# Editing a nanobody against a Methylothermaceae DUF4404 family protein

The surface covered by the binder is a largely helical patch, with a short stretch of loop, in the C-terminal half of a DUF4404 family protein from Methylothermaceae. It mixes acidic and other polar side chains with nonpolar ones. The binder is a nanobody (VHH) of 113 residues. All structures and binding outcomes here come from computation, not from measurement.

Target sequence: MSEESKRRLSEGLARLQAELENLEADEATRQRLGDLARRVERQLEAGGEESHDSLLKELEAELLRFEVEHPRLTAILNDIMVALANMGI

Starting nanobody: DVQLQASGGGSVQAGGSLRLSCVASQNISNVNVMGWYRQVPGSQRERVALIVGSRIDYAGSVEGRFTISRDNAKNSIYLQMNNLKPEDSAVYYCRALFSEYYWGQGTQVTVSS

Modelled complex:
């Protein structure tokens, strides 16, 4: 698999985890995003069984939810989506 | 650097139609996030329509009347606006996320009763 795509995904994950530490949101939202971060991490570990399509759709849903309110989070989620898409090709 | 060039605005009577176009200076085939926003003077820009990957979202006030689409071969994003109302009058902007967000220049839509 592309080393560049894997690197970009790892960087996106780290940025997401850092953003979640400072995110002011209710517990359900933090848990949902935390679960998403763990799913991305499993993709990096080459043991993930989740399809890229399923994970991409969840990322799309979160992006729609936060696009206006959290532009930094939106950019991070988009970078993760791009990295996943490039790995799937 | 990416440029987005919006066009297609104009004046139309209520009930009429307009089609907005936004041409990108770079390939949009790998762009996941793109949309149309509008702004009246003194207000924040509001989201009108957004494509995120396979999903499309519309503001409730335009659902059923507006359709966003893309044509990757022409590096273009469109907004078909039907059954226009005076409250749709605004400056319309396209937006897309390449390596970062870029805004198009506005195109004025004016709907008279």
């Amino acid at each position: 698999m592309s080393e560049e795509s894997k690197r970009r995904l790892s960087e996106g994950l780290a940025r997401l985890q850092a953003e979640l530490e400072n995110l002011e949101a209710d517990e359900a939202t933090r848990q949902r995003l935390g679960d998403l971060a763990r799913r991305v991490e499993r993709q990096l570990e080459a043991g993930g069984e989740e399809s890229h399509d399923s994970l991409l759709k969840e990322l799309e849903a979160e992006l729609l939810r936060f696009e206006v309110e959290h532009p930094r989070l939106t950019a991070i989620l988009n970078d993760i989506m791009v990295a996943l898409a490039n790995m799937g090709i | 650097d990416v440029q987005l060039q919006a066009s297609g605005g104009g004046s139309v009577q209520a009930g009429g139609s307009l089609r907005l176009s936004c041409v990108a200076s770079q390939n949009i085939s790998n762009v996941n996030v793109m949309g149309w926003y509008r702004q009246v003077p003194g207000s924040q820009r509001e989201r009108v329509a957004l494509i995120v990957g396979s999903r499309i979202d519309y503001a409730g006030s335009v659902e059923g009347r507006f359709t966003i689409s893309r044509d990757n071969a022409k590096n273009s994003i469109y907004l078909q606006m039907n059954n226009l109302k005076p409250e749709d009058s605004a400056v319309y902007y396209c937006r897309a996320l390449f390596s970062e967000y870029y805004w198009g220049q506005g195109t004025q839509v004016t709907v008279s009763s």

Residues are numbered sequentially along each chain, not by an antibody scheme. Every edit is in the binder, and each step is built on and compared with the current lead, the best design up to that point.

## Step 1. V33L/R95Y

Binder Val33 in CDR1 becomes leucine, and Arg95 in CDR3 becomes tyrosine. The starting design cannot be placed reliably on the target, so neither old residue has assignable contacts.

The pair is predicted to strengthen binding and becomes the current lead. Leu33 lies against target Leu63 and Glu67, and Tyr95 also rests on Glu67. Added nonpolar surface may help seat the binder, but the two contributions cannot be separated.

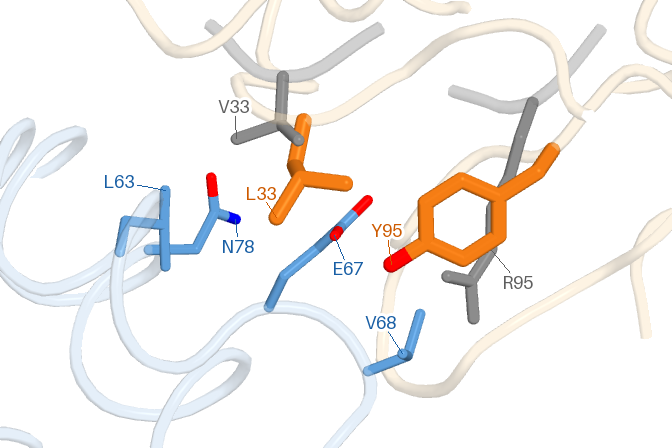
V33L/R95Y near target Leu63, Glu67, Val68 and Asn78, with old side chains in gray, new ones in orange and target residues in blue. Here and below, any dashes link polar atoms that lie close in one sampled model; some don't hold up in repeat predictions, and the text doesn't count them.

## Step 2. S54R

Binder Ser54 in CDR2 hydrogen-bonds to target Lys57 and Glu60, and also makes a backbone hydrogen bond with Glu60.

With arginine here, the modelled interaction is essentially unchanged, and the lead stays. Arg54 keeps the backbone bond and forms salt bridges with target Asp53 and Glu60, while binder Arg55 settles against Glu60. The ion pairs may simply compensate for serine's lost hydrogen bonds.

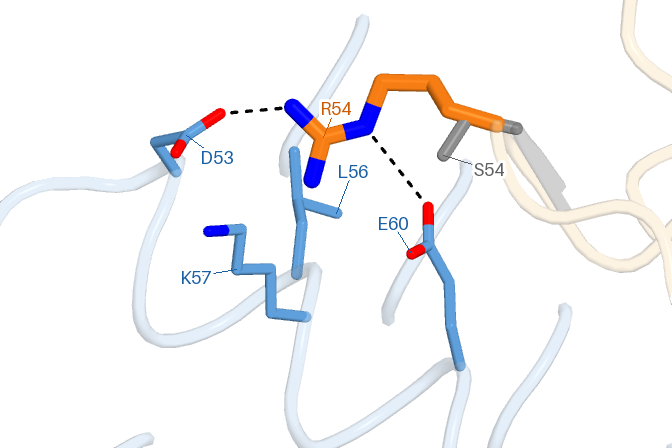
S54R beside target Asp53, Leu56, Lys57 and Glu60.

## Step 3. L33K/V52I/Y101F

Binder Leu33 touches target Leu63 and Glu67, and Val52 in CDR2 sits against Glu60, Leu63 and Leu64. Tyr101 in CDR3 covers target Glu67, Val68 and Pro71, hydrogen-bonding to Thr74 and the Glu67 backbone.

The triple variant is a far poorer predicted binder, has no dependable placement and is dropped. A charge beside target Leu63, extra bulk at binder position 52 and the missing tyrosine hydroxyl are all possible causes.

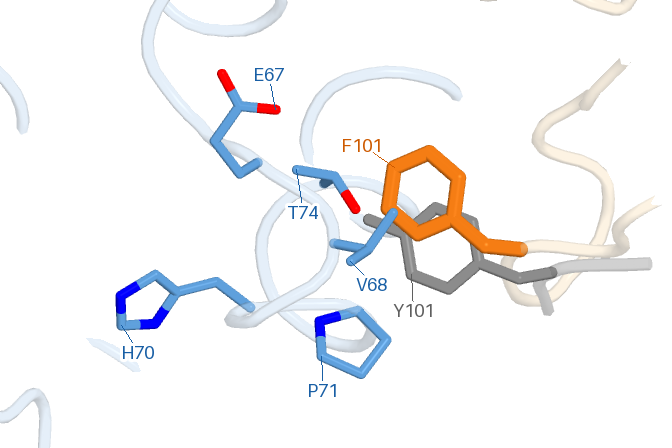
Y101F with target Glu67, Val68, His70, Pro71 and Thr74.

## Step 4. L97N

Binder Leu97 in CDR3 rests on target Thr74.

Asparagine leaves predicted binding about level and is not adopted. Asn97 hydrogen-bonds to Thr74, whose side chain offers both a hydroxyl and a methyl group and so plausibly accepts either partner. Binder Asn30, Leu33 and Tyr37 gain contacts, while Tyr101 loses its hold on target Glu67.

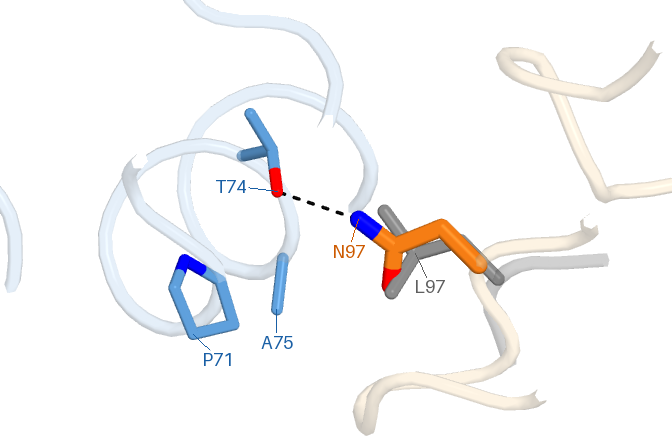
L97N next to target Pro71, Thr74 and Ala75.

## Step 5. N32F/G53H/S54R

Binder Asn32 in CDR1 hydrogen-bonds to target Asn78 and touches Met81. In CDR2, Gly53 only grazes target Glu60, and Ser54 hydrogen-bonds to Lys57 and Glu60.

The modelled interaction gets stronger, and all three edits enter the lead. Phe32 spreads over target Met81, Val82 and Ala85. His53 lies against Met81 and Glu60, hydrogen-bonding to the latter, and Arg54 pairs with target Asp53 and Glu60. Since S54R alone was neutral, the two rings covering the Met81 region are the likelier source of the gain, though neither is tested alone.

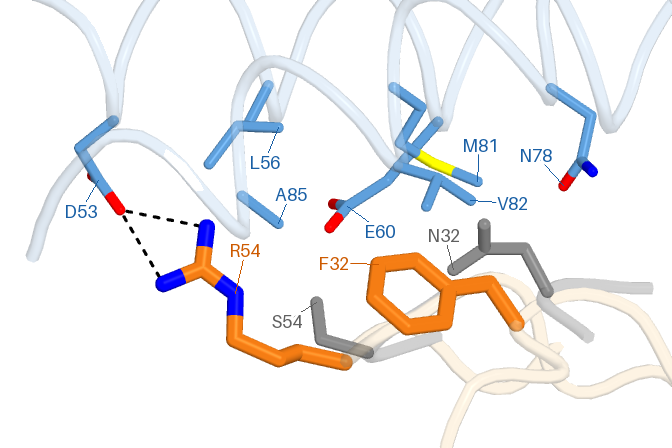
N32F and S54R with target Asp53, Glu60, Asn78, Met81, Val82 and Ala85.

## Step 6. L50Y/R55K

Both edits lie in CDR2, where binder Leu50 contacts target Leu64 and Glu67, and Arg55 lies along Glu60 and Leu64.

This variant is much less likely to bind, by the model, and is discarded. No reliable complex emerges. Tyrosine may crowd the space near target Leu64, or lysine may be a poor substitute for arginine's broad, flat end group.

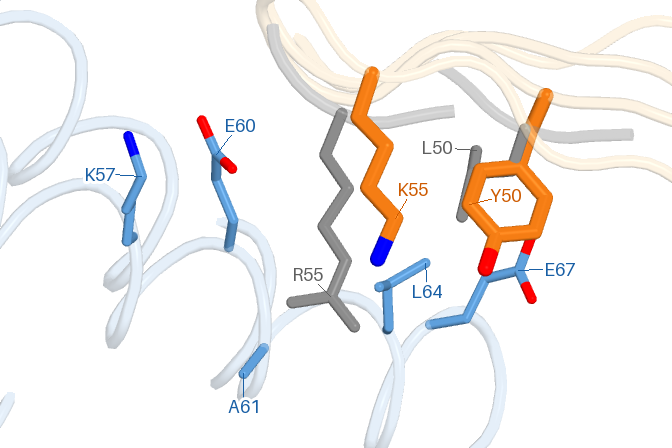
L50Y/R55K near target Lys57, Glu60, Ala61, Leu64 and Glu67.

## Step 7. H53G/L97A

Binder His53 hydrogen-bonds to target Glu60 and leans on Met81, while Leu97 touches Thr74 and Asn78.

Trimming both is predicted to weaken binding sharply, so the lead stands. Gly53 hardly reaches Glu60, and Ala97 makes only a backbone hydrogen bond with Asn78. Binder Val52 loses target Met81, and Arg54 its salt bridge to Glu60. New contacts from binder Asn30, Phe32 and Arg55 apparently cannot make up for the lost side-chain coverage.

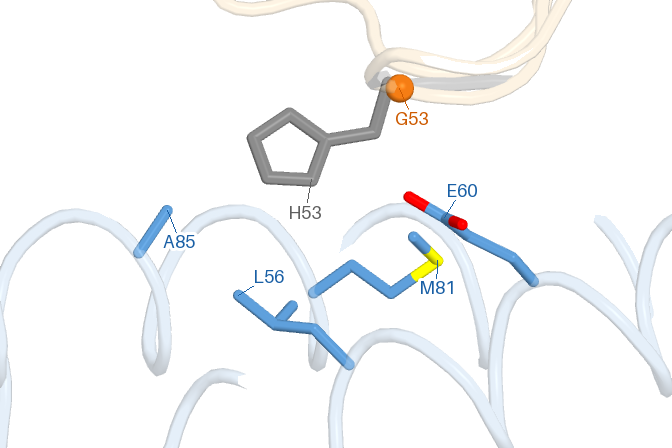
H53G with target Leu56, Glu60, Met81 and Ala85.

## Step 8. L50M/Y101Q

Binder Leu50 sits against target Leu64 and Glu67, and Tyr101 now covers Val68, Pro71 and Thr74.

The result is a poorer predicted binder and is not kept. Met50 only brushes Leu64, and Gln101 scarcely meets Val68 and Pro71. Binder Tyr95 also releases target Glu67, and Arg54 loses its salt bridge with Glu60. Looser packing at either edited site could account for the decline.

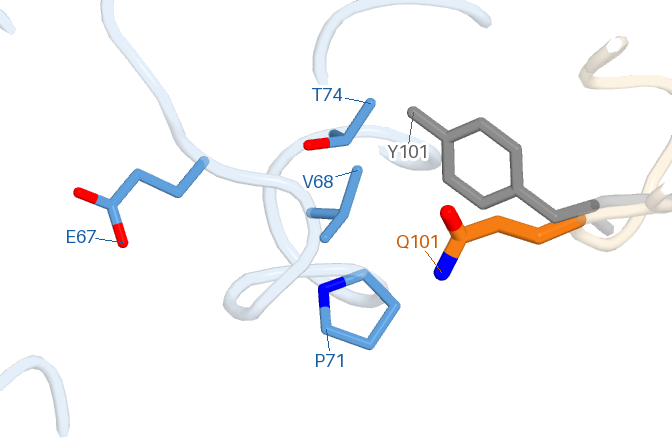
Y101Q beside target Glu67, Val68, Pro71 and Thr74.

## Step 9. L33M

In the current lead, binder Leu33 contacts target Leu63.

Methionine makes no appreciable difference to predicted binding, and leucine stays. Met33 keeps the Leu63 contact and extends to target Glu67 and Thr74. A flexible nonpolar chain seems to serve as well as leucine, with no benefit from the extra reach.

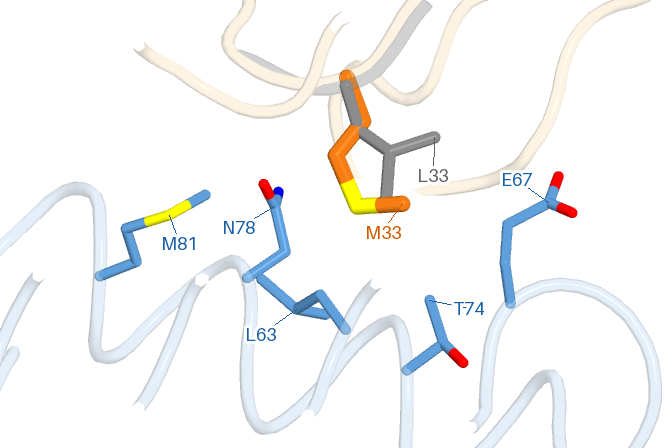
L33M among target Leu63, Glu67, Thr74, Asn78 and Met81.

## Step 10. L33H/L97F

Rings replace binder Leu33, which touches target Leu63, and Leu97, which touches Thr74 and Asn78.

The modelled interaction gets weaker, and the edits are set aside. His33 makes only glancing contact with Leu63, Thr74 and Asn78, while Phe97 lies on target Ala75 and Asn78. Binder Leu50 and Tyr95 both lose target Glu67. One or both rigid rings may fit this space less well than leucine.

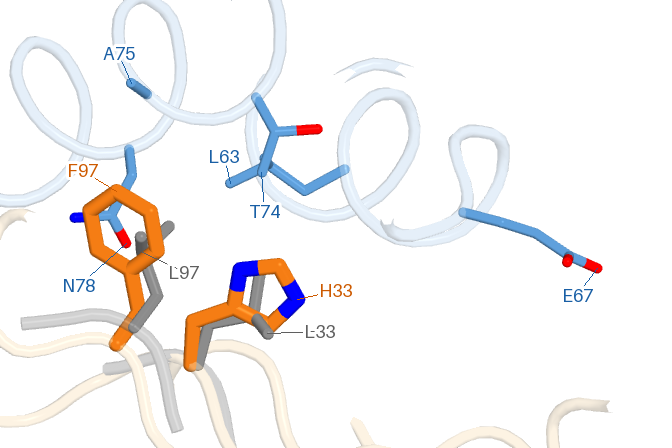
L33H/L97F with target Leu63, Glu67, Thr74, Ala75 and Asn78.

## Step 11. Y101G

This edit removes the side chain of binder Tyr101, which covers target Val68, Pro71 and Thr74.

The variant is predicted to bind worse and does not replace the lead. Gly101 has no persistent contact, binder Tyr95 loses target Glu67, and Val52 loses Met81. Binder Asn30 and Phe32 gain contacts with target Val82 and Asn78, respectively. In this background, the ring appears to help steady the binder near the target loop.

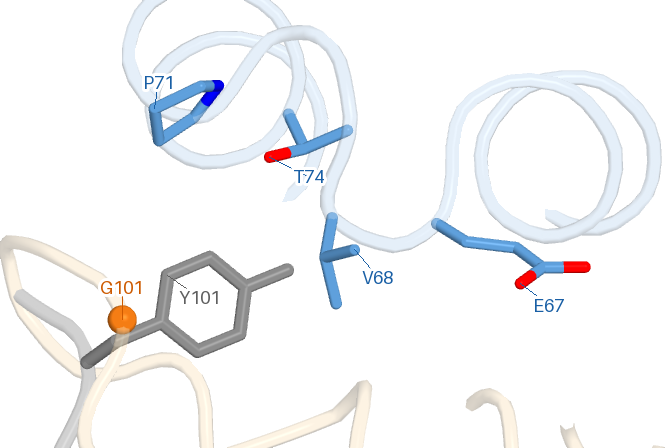
Y101G near target Glu67, Val68, Pro71 and Thr74.

## Step 12. R54K/S99D

Binder Arg54 forms salt bridges with target Asp53 and Glu60, and Ser99 in CDR3 just grazes Ala75.

Predicted binding holds roughly steady, and the lead is retained. Lys54 makes only a backbone hydrogen bond with Glu60, and Asp99 has no lasting contact. As in step 2, the salt bridges seem to be worth little, perhaps because water competes for these charges.

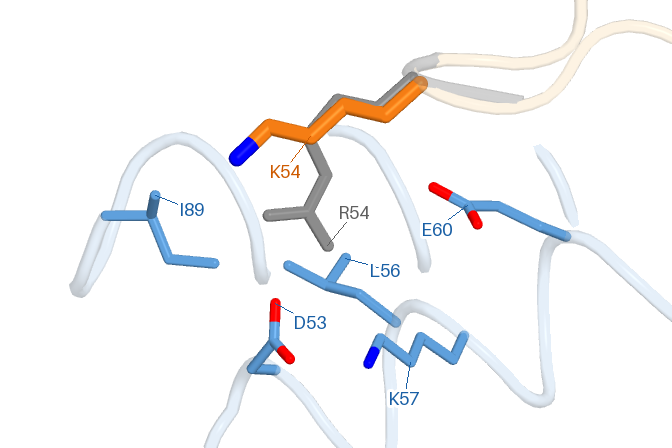
R54K with target Asp53, Leu56, Lys57, Glu60 and Ile89.

## Step 13. L50K

Lysine replaces binder Leu50, which lies against target Leu64 and Glu67.

The variant is about as likely to bind, by the model, and is not carried forward. Lys50 forms a salt bridge with Glu67 and hydrogen-bonds to the backbone of target Leu63 and Phe66, while binder Tyr95 loses Glu67. The new polar bonds probably offset the lost packing.

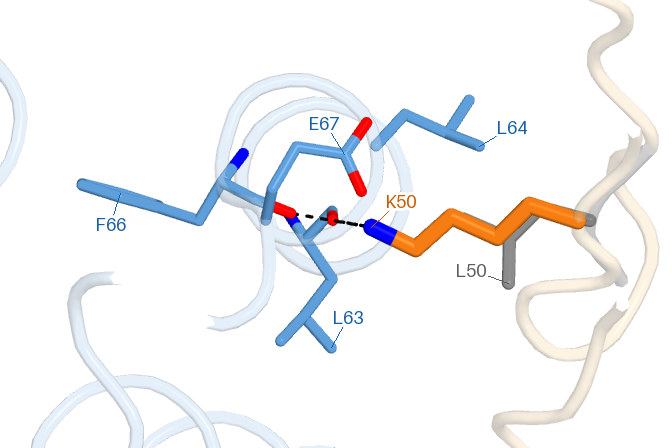
L50K beside target Leu63, Leu64, Phe66 and Glu67.

## Step 14. L33V/Y95R

These edits restore the starting residues. Binder Leu33 contacts target Leu63, and Tyr95 rests on Glu67 and hydrogen-bonds to it.

The reversal is predicted to weaken binding greatly and is rejected. The binder again lacks a trustworthy placement, so the gains of step 5 seem to depend on at least one edit from step 1. Valine may be too short, or arginine poorly accommodated despite the nearby glutamate.

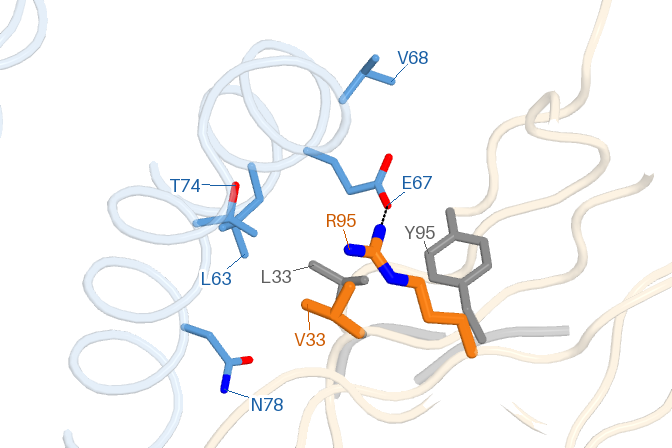
L33V/Y95R with target Leu63, Glu67, Val68, Thr74 and Asn78.

## Step 15. L50E/H53L

Binder Leu50 touches target Leu64 and Glu67. His53 contacts target Met81 and hydrogen-bonds to Glu60.

The modelled interaction gets much weaker, with no well-defined complex, and the lead is unchanged. Glu50 would place a negative charge near target Glu67, where lysine was tolerated, so repulsion is plausible. Losing the ring and its hydrogen bond at binder position 53 may also matter.

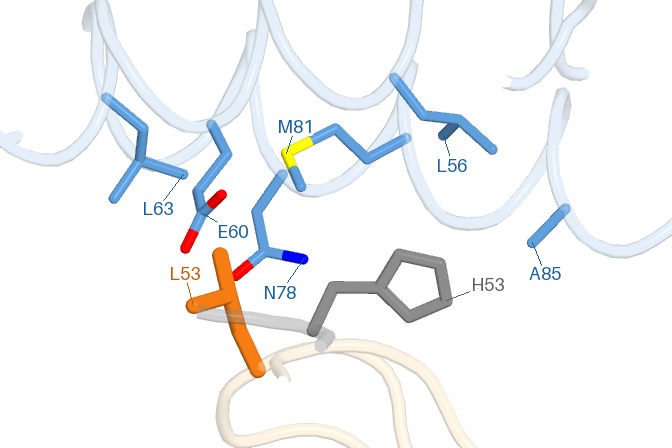
H53L near target Leu56, Glu60, Leu63, Asn78, Met81 and Ala85.

## Step 16. Y95V

Binder Tyr95 lies against target Glu67 and hydrogen-bonds to it.

Valine is neutral for predicted binding, and tyrosine remains in the lead. Val95 makes no consistent contact, and binder Leu50 also loses Glu67. Tyrosine's contacts therefore look dispensable, which suggests that step 14 reflects the arrival of arginine, the shortening of binder residue 33, or both.

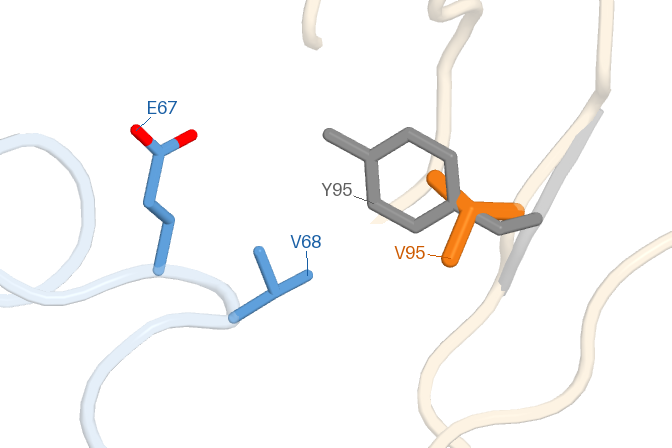
Y95V with target Glu67 and Val68.

## Step 17. H53Y/Y101G

Binder His53 contacts target Glu60 and Met81, with a hydrogen bond to Glu60. Tyr101 covers target Val68, Pro71 and Thr74.

This combination is a better predicted binder and becomes the current lead. Tyr53 gives up the hydrogen bond but spans target Leu56, Glu60 and Met81, while Gly101 only skims Pro71. Binder Asn30 and Phe32 gain backbone hydrogen bonds with target Asn78, and Asn30 reaches Val82, although Leu50, Val52 and Arg54 shed contacts. Because Y101G alone was unfavorable in step 11, the gain points to Tyr53, probably through wider coverage of nonpolar surface.

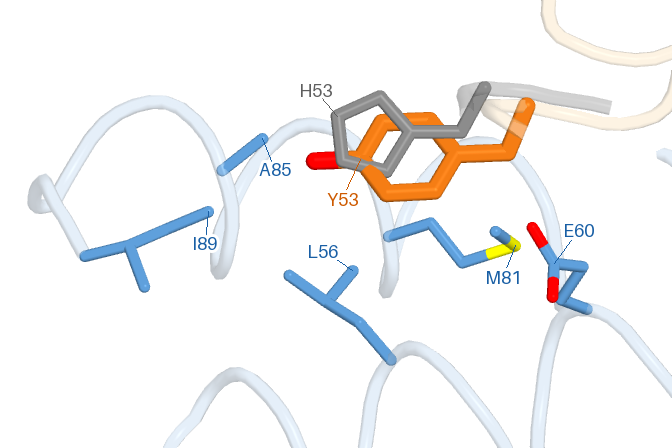
H53Y among target Leu56, Glu60, Met81, Ala85 and Ile89.

## Step 18. F32Y

Binder Phe32 lies over target Asn78, Met81, Val82 and Ala85, with a backbone hydrogen bond to Asn78.

Adding a hydroxyl is predicted to strengthen binding, and the lead takes on the edit. Tyr32 keeps these contacts except that with Ala85, and binder Leu97 gains target Pro71. No new hydrogen bond appears, so the contacts do not clearly explain the gain.

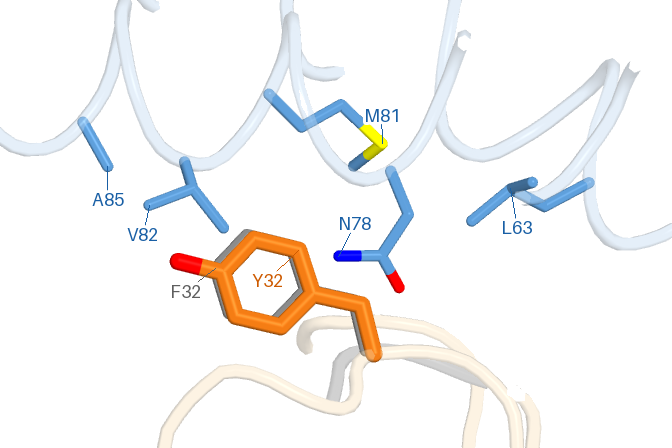
F32Y with target Leu63, Asn78, Met81, Val82 and Ala85.

## Step 19. V31S/G101Y

Binder Val31 in CDR1 makes marginal contact with target Asn78, as Gly101 does with Pro71.

The variant is predicted to bind far worse and is not kept. Ser31 remains marginal, whereas Tyr101 covers target Glu67, Val68, Pro71 and Thr74, hydrogen-bonding to Thr74 and the Glu67 backbone. Other contacts shift both ways, with binder Asn30 losing target Val82 and Tyr37 losing Val68. The contacts do not account for so large a drop. Val31 may support the shape of CDR1, or Tyr101 may no longer suit the current arrangement.

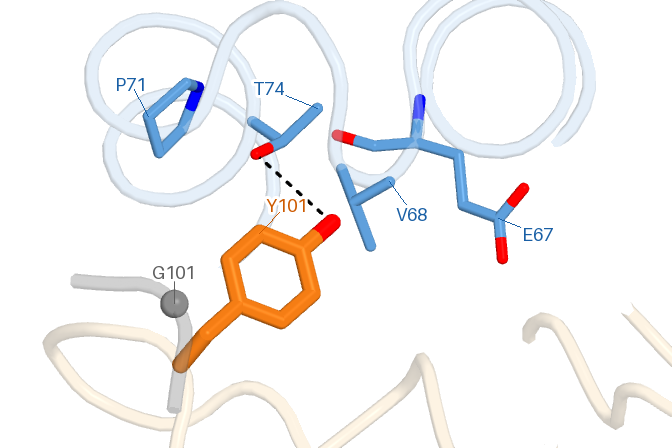
G101Y beside target Glu67, Val68, Pro71 and Thr74.

## The resulting design

The best design overall comes from step 18 and carries N32Y/V33L/G53Y/S54R/R95Y/Y101G. It is a far better predicted binder than the start, with a confidently modelled interface.

Final nanobody: DVQLQASGGGSVQAGGSLRLSCVASQNISNVYLMGWYRQVPGSQRERVALIVYRRIDYAGSVEGRFTISRDNAKNSIYLQMNNLKPEDSAVYYCYALFSEGYWGQGTQVTVSS

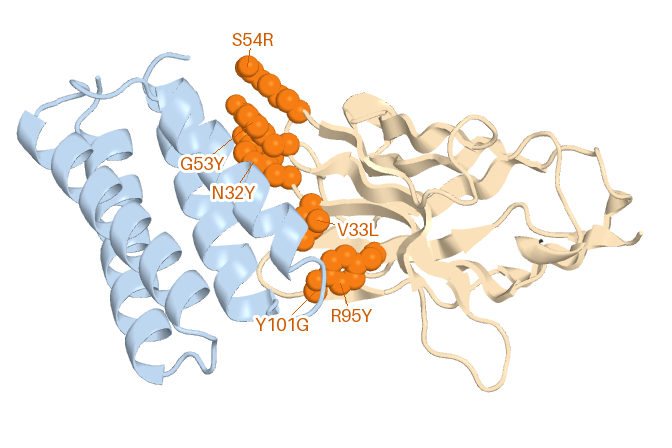
The whole final complex, with the target in pale blue, the binder in pale orange and side chains that differ from the start as orange spheres.

## What the target wants from a binder

The predictions favor aromatic side chains around target Met81. Tyrosine does best among the residues tried at binder position 32, covering target Asn78, Met81 and Val82, and at position 53, covering Leu56, Glu60 and Met81. Backbone hydrogen bonds link binder residues 30 and 32 to target Asn78.

Near target Leu63, Leu64 and Glu67, the predictions favor leucine or methionine at binder position 33 and leucine or lysine at 50, with Val52 retained. Binder position 95 accepts tyrosine or valine, and 97 leucine or asparagine. The unedited framework also contributes: binder Tyr37 hydrogen-bonds to target Glu67, Arg47 forms a salt bridge with it, and Tyr37 and Trp103 rest on Val68.

Extra salt bridges from binder positions 50 and 54 bring no predicted gain. Position 101 depends on context, since glycine is unfavorable alongside His53 yet present in the best design. The predictions argue against restoring Val33 and Arg95 together and against trimming binder positions 53 and 97 together. They also suggest caution with lysine or histidine at 33, glutamate or tyrosine at 50, and serine at 31, although each was tried only alongside other edits.